# Fitting a helical minibinder to an S23 ribosomal protein

A phenylalanine ring sits midway along a helix of the S23 ribosomal protein from Verrucomicrobiota, with leucines and charged side chains on either side. This surface is the site for a 71-residue minibinder with two helices.

Target sequence: MATPQTFEDTEAWKAARVLTQKVYTLCRREPLARDFGLCDQLRRAAVSVMNNLAEGWESIHLAEKKQAYNYARRSCGEVRSMTYVMLDNHFITAPEQLEFLTHCKFTGKLITGLIHSVDRR

Starting binder: DDEDEDEDDERQRIIQAMMEAAYRLGQRLNEELVGLIPPDDPPEVQAAQIRRIQQALDALDAFMDVALALQ

Predicted structure:
Amino acid sequence: MATPQTFEDTEAWKAARVLTQKVYTLCRREPLARDFGLCDQLRRAAVSVMNNLAEGWESIHLAEKKQAYNYARRSCGEVRSMTYVMLDNHFITAPEQLEFLTHCKFTGKLITGLIHSVDRR
Amino acid sequence: DDEDEDEDDERQRIIQAMMEAAYRLGQRLNEELVGLIPPDDPPEVQAAQIRRIQQALDALDAFMDVALALQ
């Protein structure tokens, strides 16, 4: 495995990109698409994961890198929380919720790995 | 010395590989999950299959926790 040279090469960012695509696809589906408030929060949270990972990668100071990565992890947690809102309101099925939830958990742990890499520095 | 740094780097590479393998296997299980649970199956059959897949995903989640702790 080659050492990442850009944020696009990190597994965390790739997982966040997949997460974002899942959110956008789901938000086009009825009846969820008509819940404009929830979809807005879902899309903002998912994009925020990607953006904060990129910001952390591009930051040169370790404290700023860690803070940005932590914000990414928190945004990932927001998407994870909203999977329960979607399940409880019948926007997604139980298998779909499990898929989304698991992807959020794994993405969050990949981000935690980046945070730990900063702490080792 | 350089050998100590090389050993630490190799250990971190192994741990990173553990994290990535768990993530990729979890993605594979997730991709199969929606397709493996036919909507026409009885609800109790669907629930049983979901529980089995969830147990596998929980094991991968715990494995990632171990990898993070080793880091």

All structures and outcomes here come from computed models of the complex, with nothing measured in the lab.

The ring is target Phe106, and binder residues Tyr23, Asp61 and Met64 gather around it. Toward one end of the site lie target Pro95, Leu98, Glu99 and Thr102; toward the other are Lys109, Leu110, His116 and Arg120. Each candidate is built from and compared with the reference, the best design so far. Substitutions always belong to the binder, and residue numbers above 71 always belong to the target.

## The central ring and the Thr102 patch

What does Glu5→Asp/Gln12→Met/Tyr23→His/Asn30→Met do to the starting design? It makes a far poorer predicted binder. His23 still meets Phe106 and Leu110, but loses the tyrosine's reach to target Ala15 and His103. Met12 gives up a hydrogen bond to Arg120, while Met30 trades one to the Glu99 backbone for wider packing. Position 5 stays off the interface. The smaller ring is a plausible cause, though it is not tested alone.

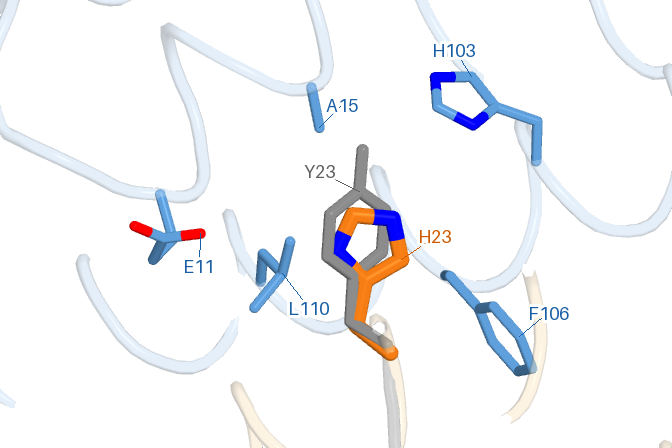
Tyr23→His near target Ala15, His103, Phe106 and Leu110, with the old side chain gray, the new one orange and target residues blue. Throughout, dashed lines are the polar contacts of just the one model drawn; the description keeps to bonds found in a majority of the models.

How does Asn30→Gly/Leu57→Gly fare? It underperforms badly in silico. Glycine has no side chain to replace Asn30 against Glu99 or Leu57 against Leu98 and Thr102, and the binder shifts on the target. Both the lost contacts and glycine's tendency to loosen helices may contribute.

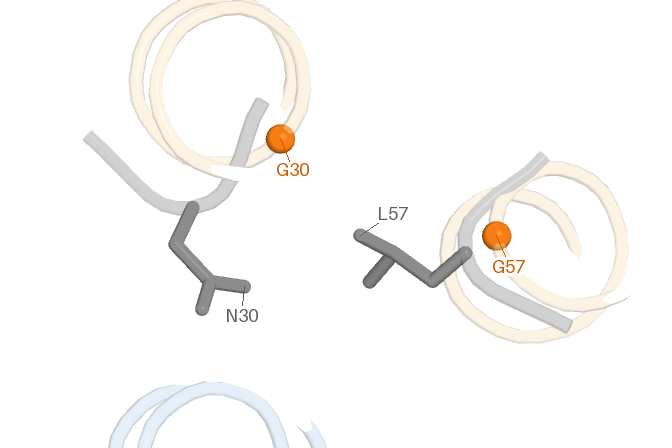
Asn30→Gly/Leu57→Gly, with the old binder laid onto the new pose.

## The edges at target His116 and Glu11

What follows from Glu20→Asp/Leu60→Phe/Leu68→Phe/Gln71→Phe? This candidate is a poorer predicted binder. Phe60 gains packing against Phe106, and Phe68 exchanges Thr112 for Gly113. Phe71, however, loses the glutamine's hydrogen bond and packing with His116. The shorter Asp20 no longer rests on target Glu11, yet remains near its like charge. The pose moves, perhaps to accommodate the added rings.

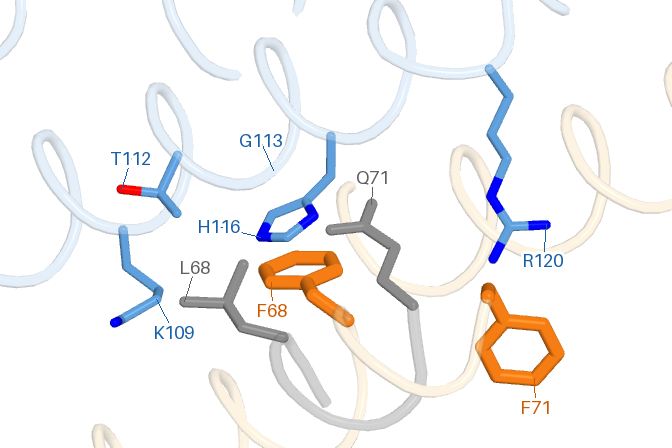
Leu68→Phe/Gln71→Phe beside target Lys109, Thr112, Gly113 and His116.

Does Glu20→Gln/Arg24→Gly change the picture? It performs about the same in silico, so the reference stays. Gln20 keeps its contact with target Glu11 without the like charge, while Gly24 removes a salt bridge to that residue. The two effects may cancel, or both may be small.

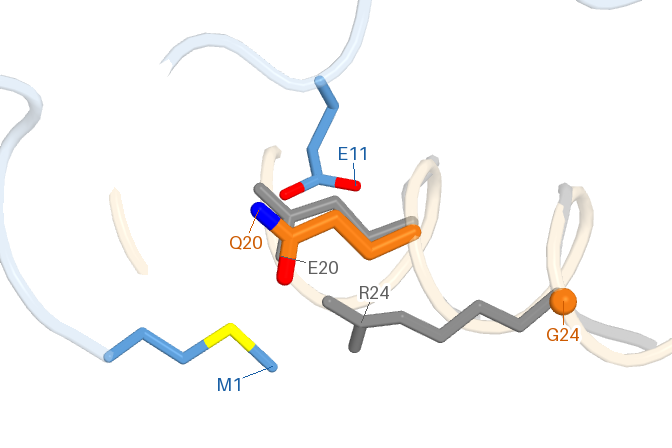
Glu20→Gln/Arg24→Gly near target Met1 and Glu11.

## The helix face from Leu98 to Lys109

Where does Tyr23→Phe/Gln54→Met/Leu57→Ala/Asp65→Ser land? It underperforms the reference in silico by a wide margin. Phe23 preserves the tyrosine's contacts, and Met54 still lies against Leu98. But Ala57 only grazes the target, and Ser65 cannot maintain the salt bridge to Lys109. These two shortened side chains are the likelier culprits.

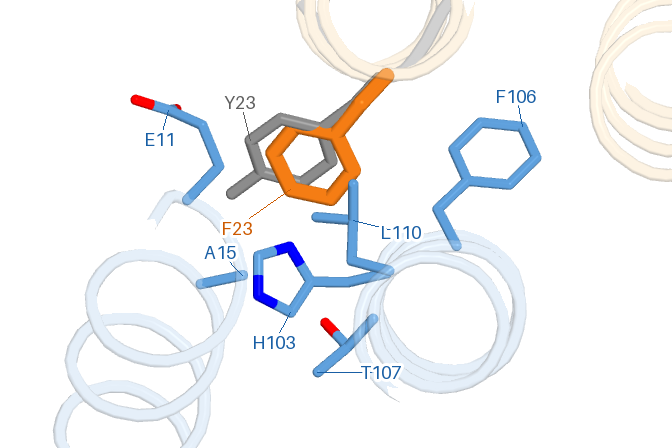
Tyr23→Phe among target Ala15, His103, Phe106 and Leu110.

What about Ala22→Leu/Leu33→Phe/Leu57→Tyr/Leu68→Arg? The result is a much poorer predicted binder. Its placement is too uncertain for new contacts to be read. In the reference, Leu57 covers Leu98 and Thr102, and Leu68 lies against Lys109, Thr112 and His116. Every replacement is larger, and arginine brings a positive charge toward Lys109, so crowding and repulsion are both possible.

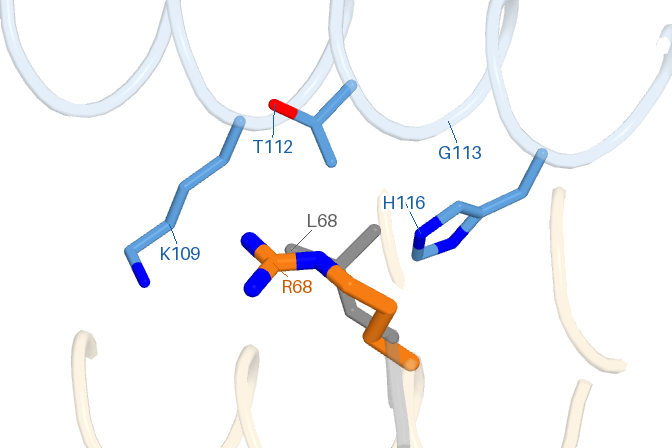
Leu68→Arg with target Lys109, Thr112, Gly113 and His116.

How does Tyr23→Val/Gly26→Leu/Leu33→Ile/Leu68→Asn compare? In silico, it underperforms heavily. Of the tyrosine's partners, Val23 retains only Leu110, and Asn68 replaces the leucine's packing with hydrogen bonds. Leu26 now reaches Phe106, and Ile33 meets Pro95, Leu98 and Glu99, but these gains apparently fail to cover the losses.

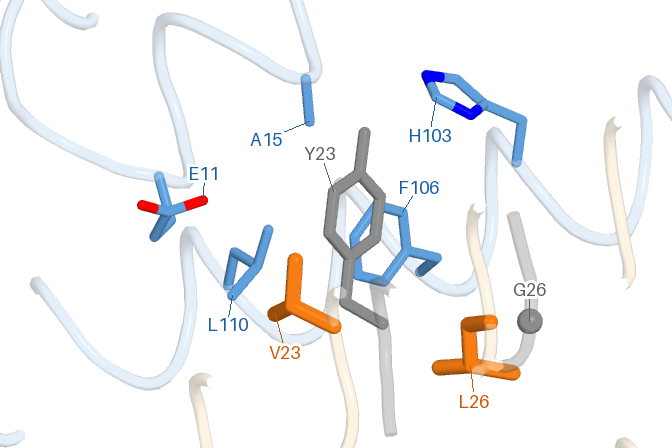
Tyr23→Val/Gly26→Leu near target Ala15, His103, Phe106 and Leu110.

What comes of Ala17→Glu/Gln27→Met/Asn30→Leu/Asp61→Ser? It outperforms the starting design in silico and becomes the reference. Where Gln27 hardly reached the target, Met27 lies across Thr102, His103 and Phe106. Leu30 gives up the asparagine's hydrogen bond and rests against Leu98, Glu99 and Thr102. Ser61 stays on Phe106 and holds Lys109 by a hydrogen bond instead of a salt bridge, while Glu17 brushes target Met1.

Methionine and leucine both suit helices and can cover nonpolar surface without burying a polar amide. That is a reasonable explanation for the gain, although the four substitutions share the credit.

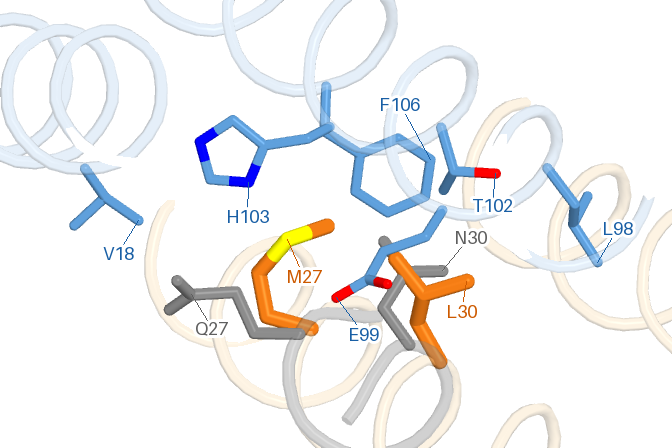
Gln27→Met/Asn30→Leu beside target Leu98, Glu99, Thr102, His103 and Phe106.

On this new reference, what does Gln54→Glu/Leu57→Ala/Asp58→Ala/Leu68→Tyr do? It yields a far poorer predicted binder, with no reliable model of the complex. Gln54 had contacted Leu98, and Asp58 had no steady partner. Alanine may be too short to replace Leu57 on Thr102, and tyrosine may fit awkwardly between Lys109 and His116.

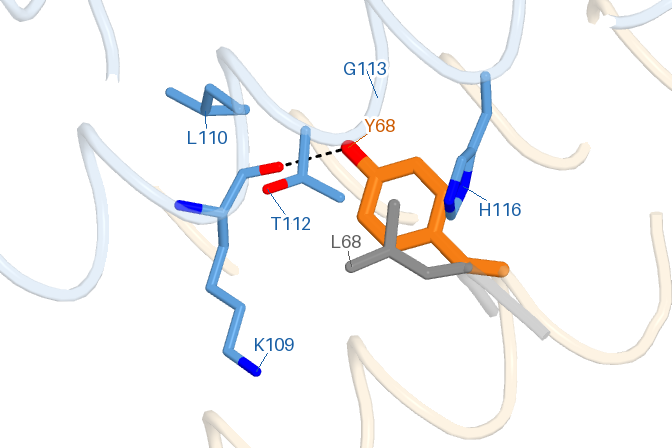
Leu68→Tyr with target Lys109, Thr112 and His116.

And Tyr23→Leu/Ile50→Val/Leu68→Val/Gln71→Leu? This candidate underperforms sharply in silico. Leu23 falls short of target Ala15, and Val68 stops packing against Lys109 and His116. Val50 keeps the isoleucine's partners and Leu71 still meets His116, which points toward lost reach at positions 23 and 68.

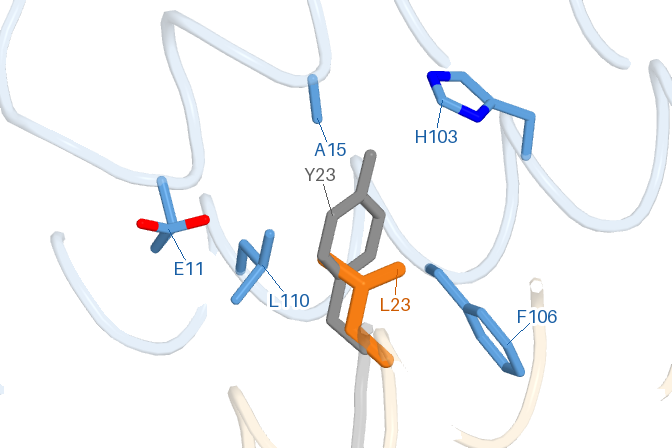
Tyr23→Leu near target Ala15, Phe106 and Leu110.

## The periphery and the target's N-terminus

What is the effect of Glu7→Pro/Met18→Glu/Leu33→Phe/Pro39→Glu? It gives a poorer predicted binder. None of these positions holds a steady target contact before or after. Elsewhere, binder Ile37 leaves Pro95 and Ile50 leaves Leu98, while Tyr23 regains His103. The effect may be indirect, through the binder's own shape.

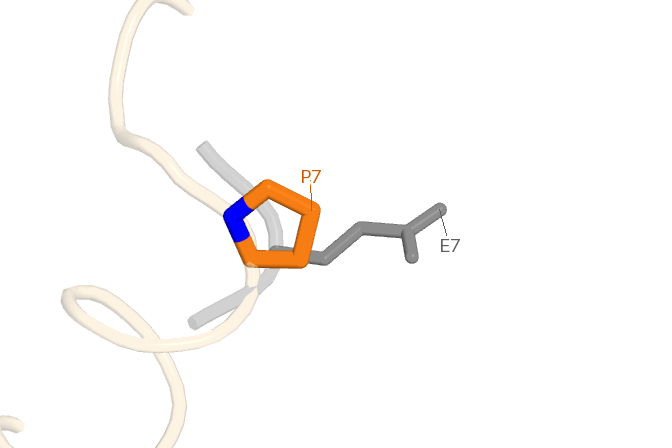
A close-up of Glu7→Pro in the binder.

How does Gln16→Arg/Pro38→Asp turn out? It is a better predicted binder, and both substitutions carry forward. Gln16 had no steady partner, whereas the longer Arg16 skims the target's N-terminus from Met1 to Pro4. Asp38 stays off the interface, and binder Ile50 loses its contact with Leu98. Such light contacts do not clearly explain the gain.

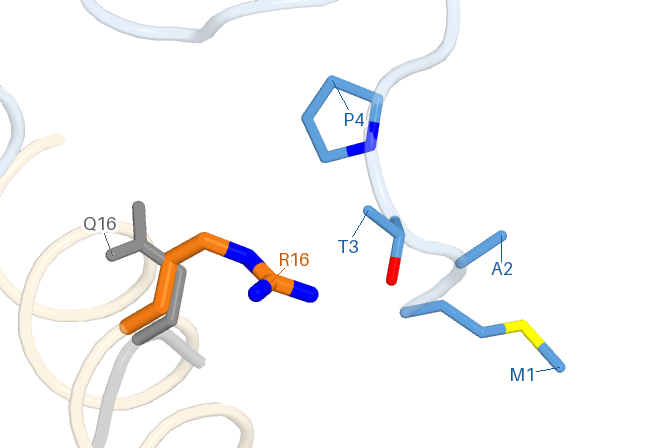
Gln16→Arg beside target Met1, Ala2, Thr3 and Pro4.

## Around Leu98, His103 and Leu110

What happens with Gln12→Glu/Val34→Lys/Gln54→Phe/Met64→Leu? It underperforms severely in silico, and the binder cannot be placed with confidence. In the reference, Gln12 meets Arg120, Gln54 meets Leu98, and Met64 spans Phe106, Lys109 and Leu110. A branched leucine may not reproduce that span, and Lys34 would put a charge near nonpolar Pro95 and Leu98.

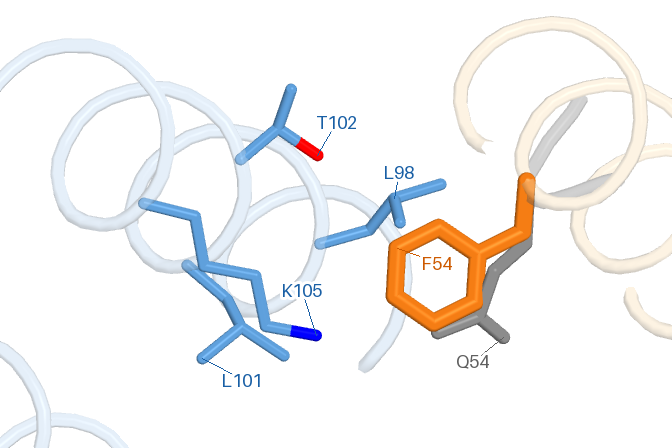
Gln54→Phe with target Leu98, Leu101, Thr102 and Lys105.

Where does Asp8→Tyr/Glu17→Ile/Met27→Asn/Asp65→Trp leave the design? It is a far poorer predicted binder, again without a trustworthy pose. The substitutions remove the side chains that hydrogen-bond to the backbone of target Met1 (Glu17), cover Thr102, His103 and Phe106 (Met27), and pair with Lys109 (Asp65). Any of these losses could matter.

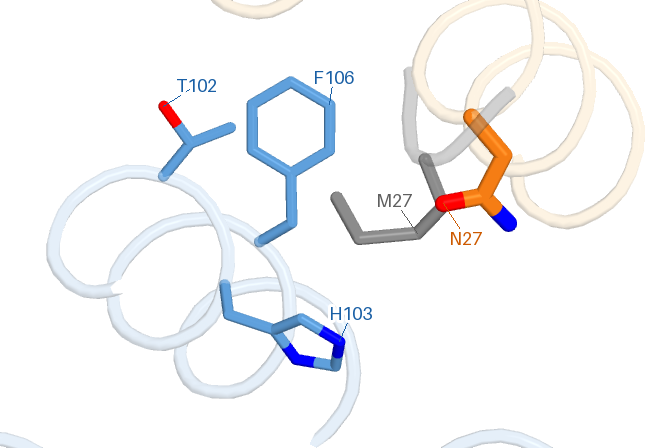
Met27→Asn near target Thr102, His103 and Phe106, with the candidate laid onto the earlier design's pose.

What does Met19→Arg/Gly35→Pro/Ala59→Pro/Ala67→Leu bring? It outperforms the reference in silico and replaces it. Arg19 keeps the methionine's contact with Leu110 but loses Lys109, and the other three positions have no steady target partner. Binder Ile50 regains Leu98 as Leu30 lets go of it, and Gln71 gains Gly113 while losing a hydrogen bond to His116. The contacts offer no clear explanation, and since prolines usually disrupt helices, the result is hard to generalize.

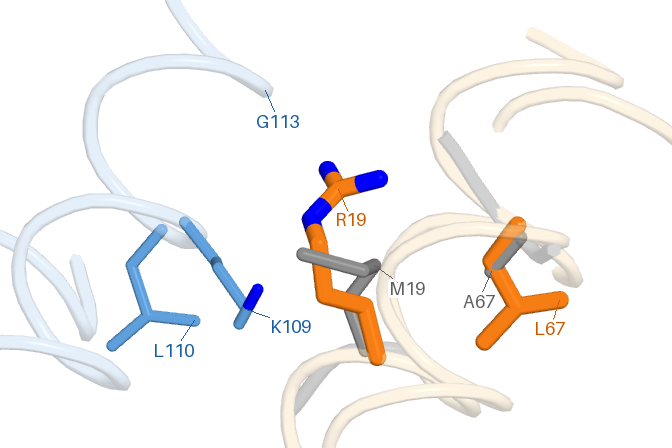
Met19→Arg/Ala67→Leu near target Lys109, Leu110 and Gly113.

Does Leu29→Ile/Gln55→Ala make a difference? It is a comparable predicted binder and is not carried forward. Neither position steadily engages the target in either form, which fits the flat result, although binder Met64 loses contact with Leu110.

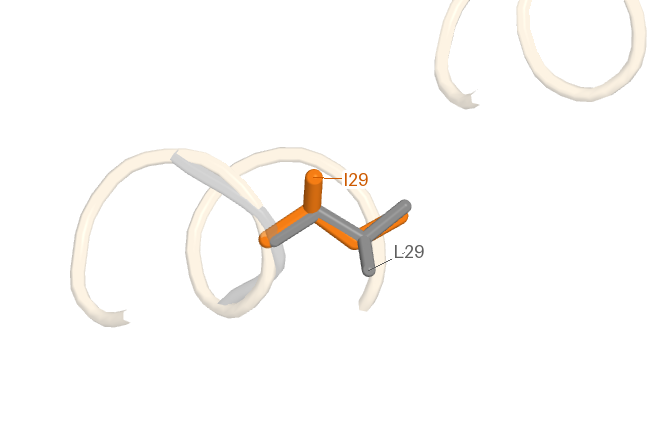
A close-up of Leu29→Ile in the binder.

## The whole interface

The best design combines Ala17→Glu/Gln27→Met/Asn30→Leu/Asp61→Ser, Gln16→Arg/Pro38→Asp and Met19→Arg/Gly35→Pro/Ala59→Pro/Ala67→Leu. It is a far better predicted binder than the start, with a confidently modelled interface.

Final binder: DDEDEDEDDERQRIIREMREAAYRLGMRLLEELVPLIDPDDPPEVQAAQIRRIQQALDPLSAFMDVLLALQ

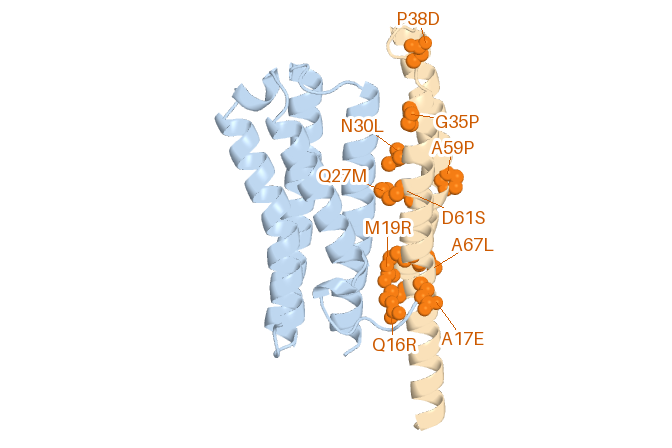
The final complex, with the target pale blue, the binder pale orange and side chains that differ from the start as orange spheres.

The predictions favor broad nonpolar coverage around target Phe106. On the binder's first helix, that means a large aromatic such as Tyr23, reaching target Ala15 and Leu110, with Met27 and Leu30 extending the cover over Thr102. On the second, it means Leu57 against Thr102, Leu60 and Met64 against the ring, and Leu68 between Lys109 and His116. Binder Ile50 covers the end of the site at Pro95 and Leu98.

Polar partners border this core in the favored model: Ser61 and Asp65 for Lys109, Asp8 for Arg120, and Gln71 beside Gly113 and His116. The salt bridge to target Glu11 appears dispensable when the nearby like charge goes with it.

The predictions disfavor candidates that shrink Tyr23, replace Leu57 or Leu68 with smaller or bulkier side chains, or remove the charge of Asp65. Because those substitutions always come with others, they are cautions for the next design rather than rules about single residues.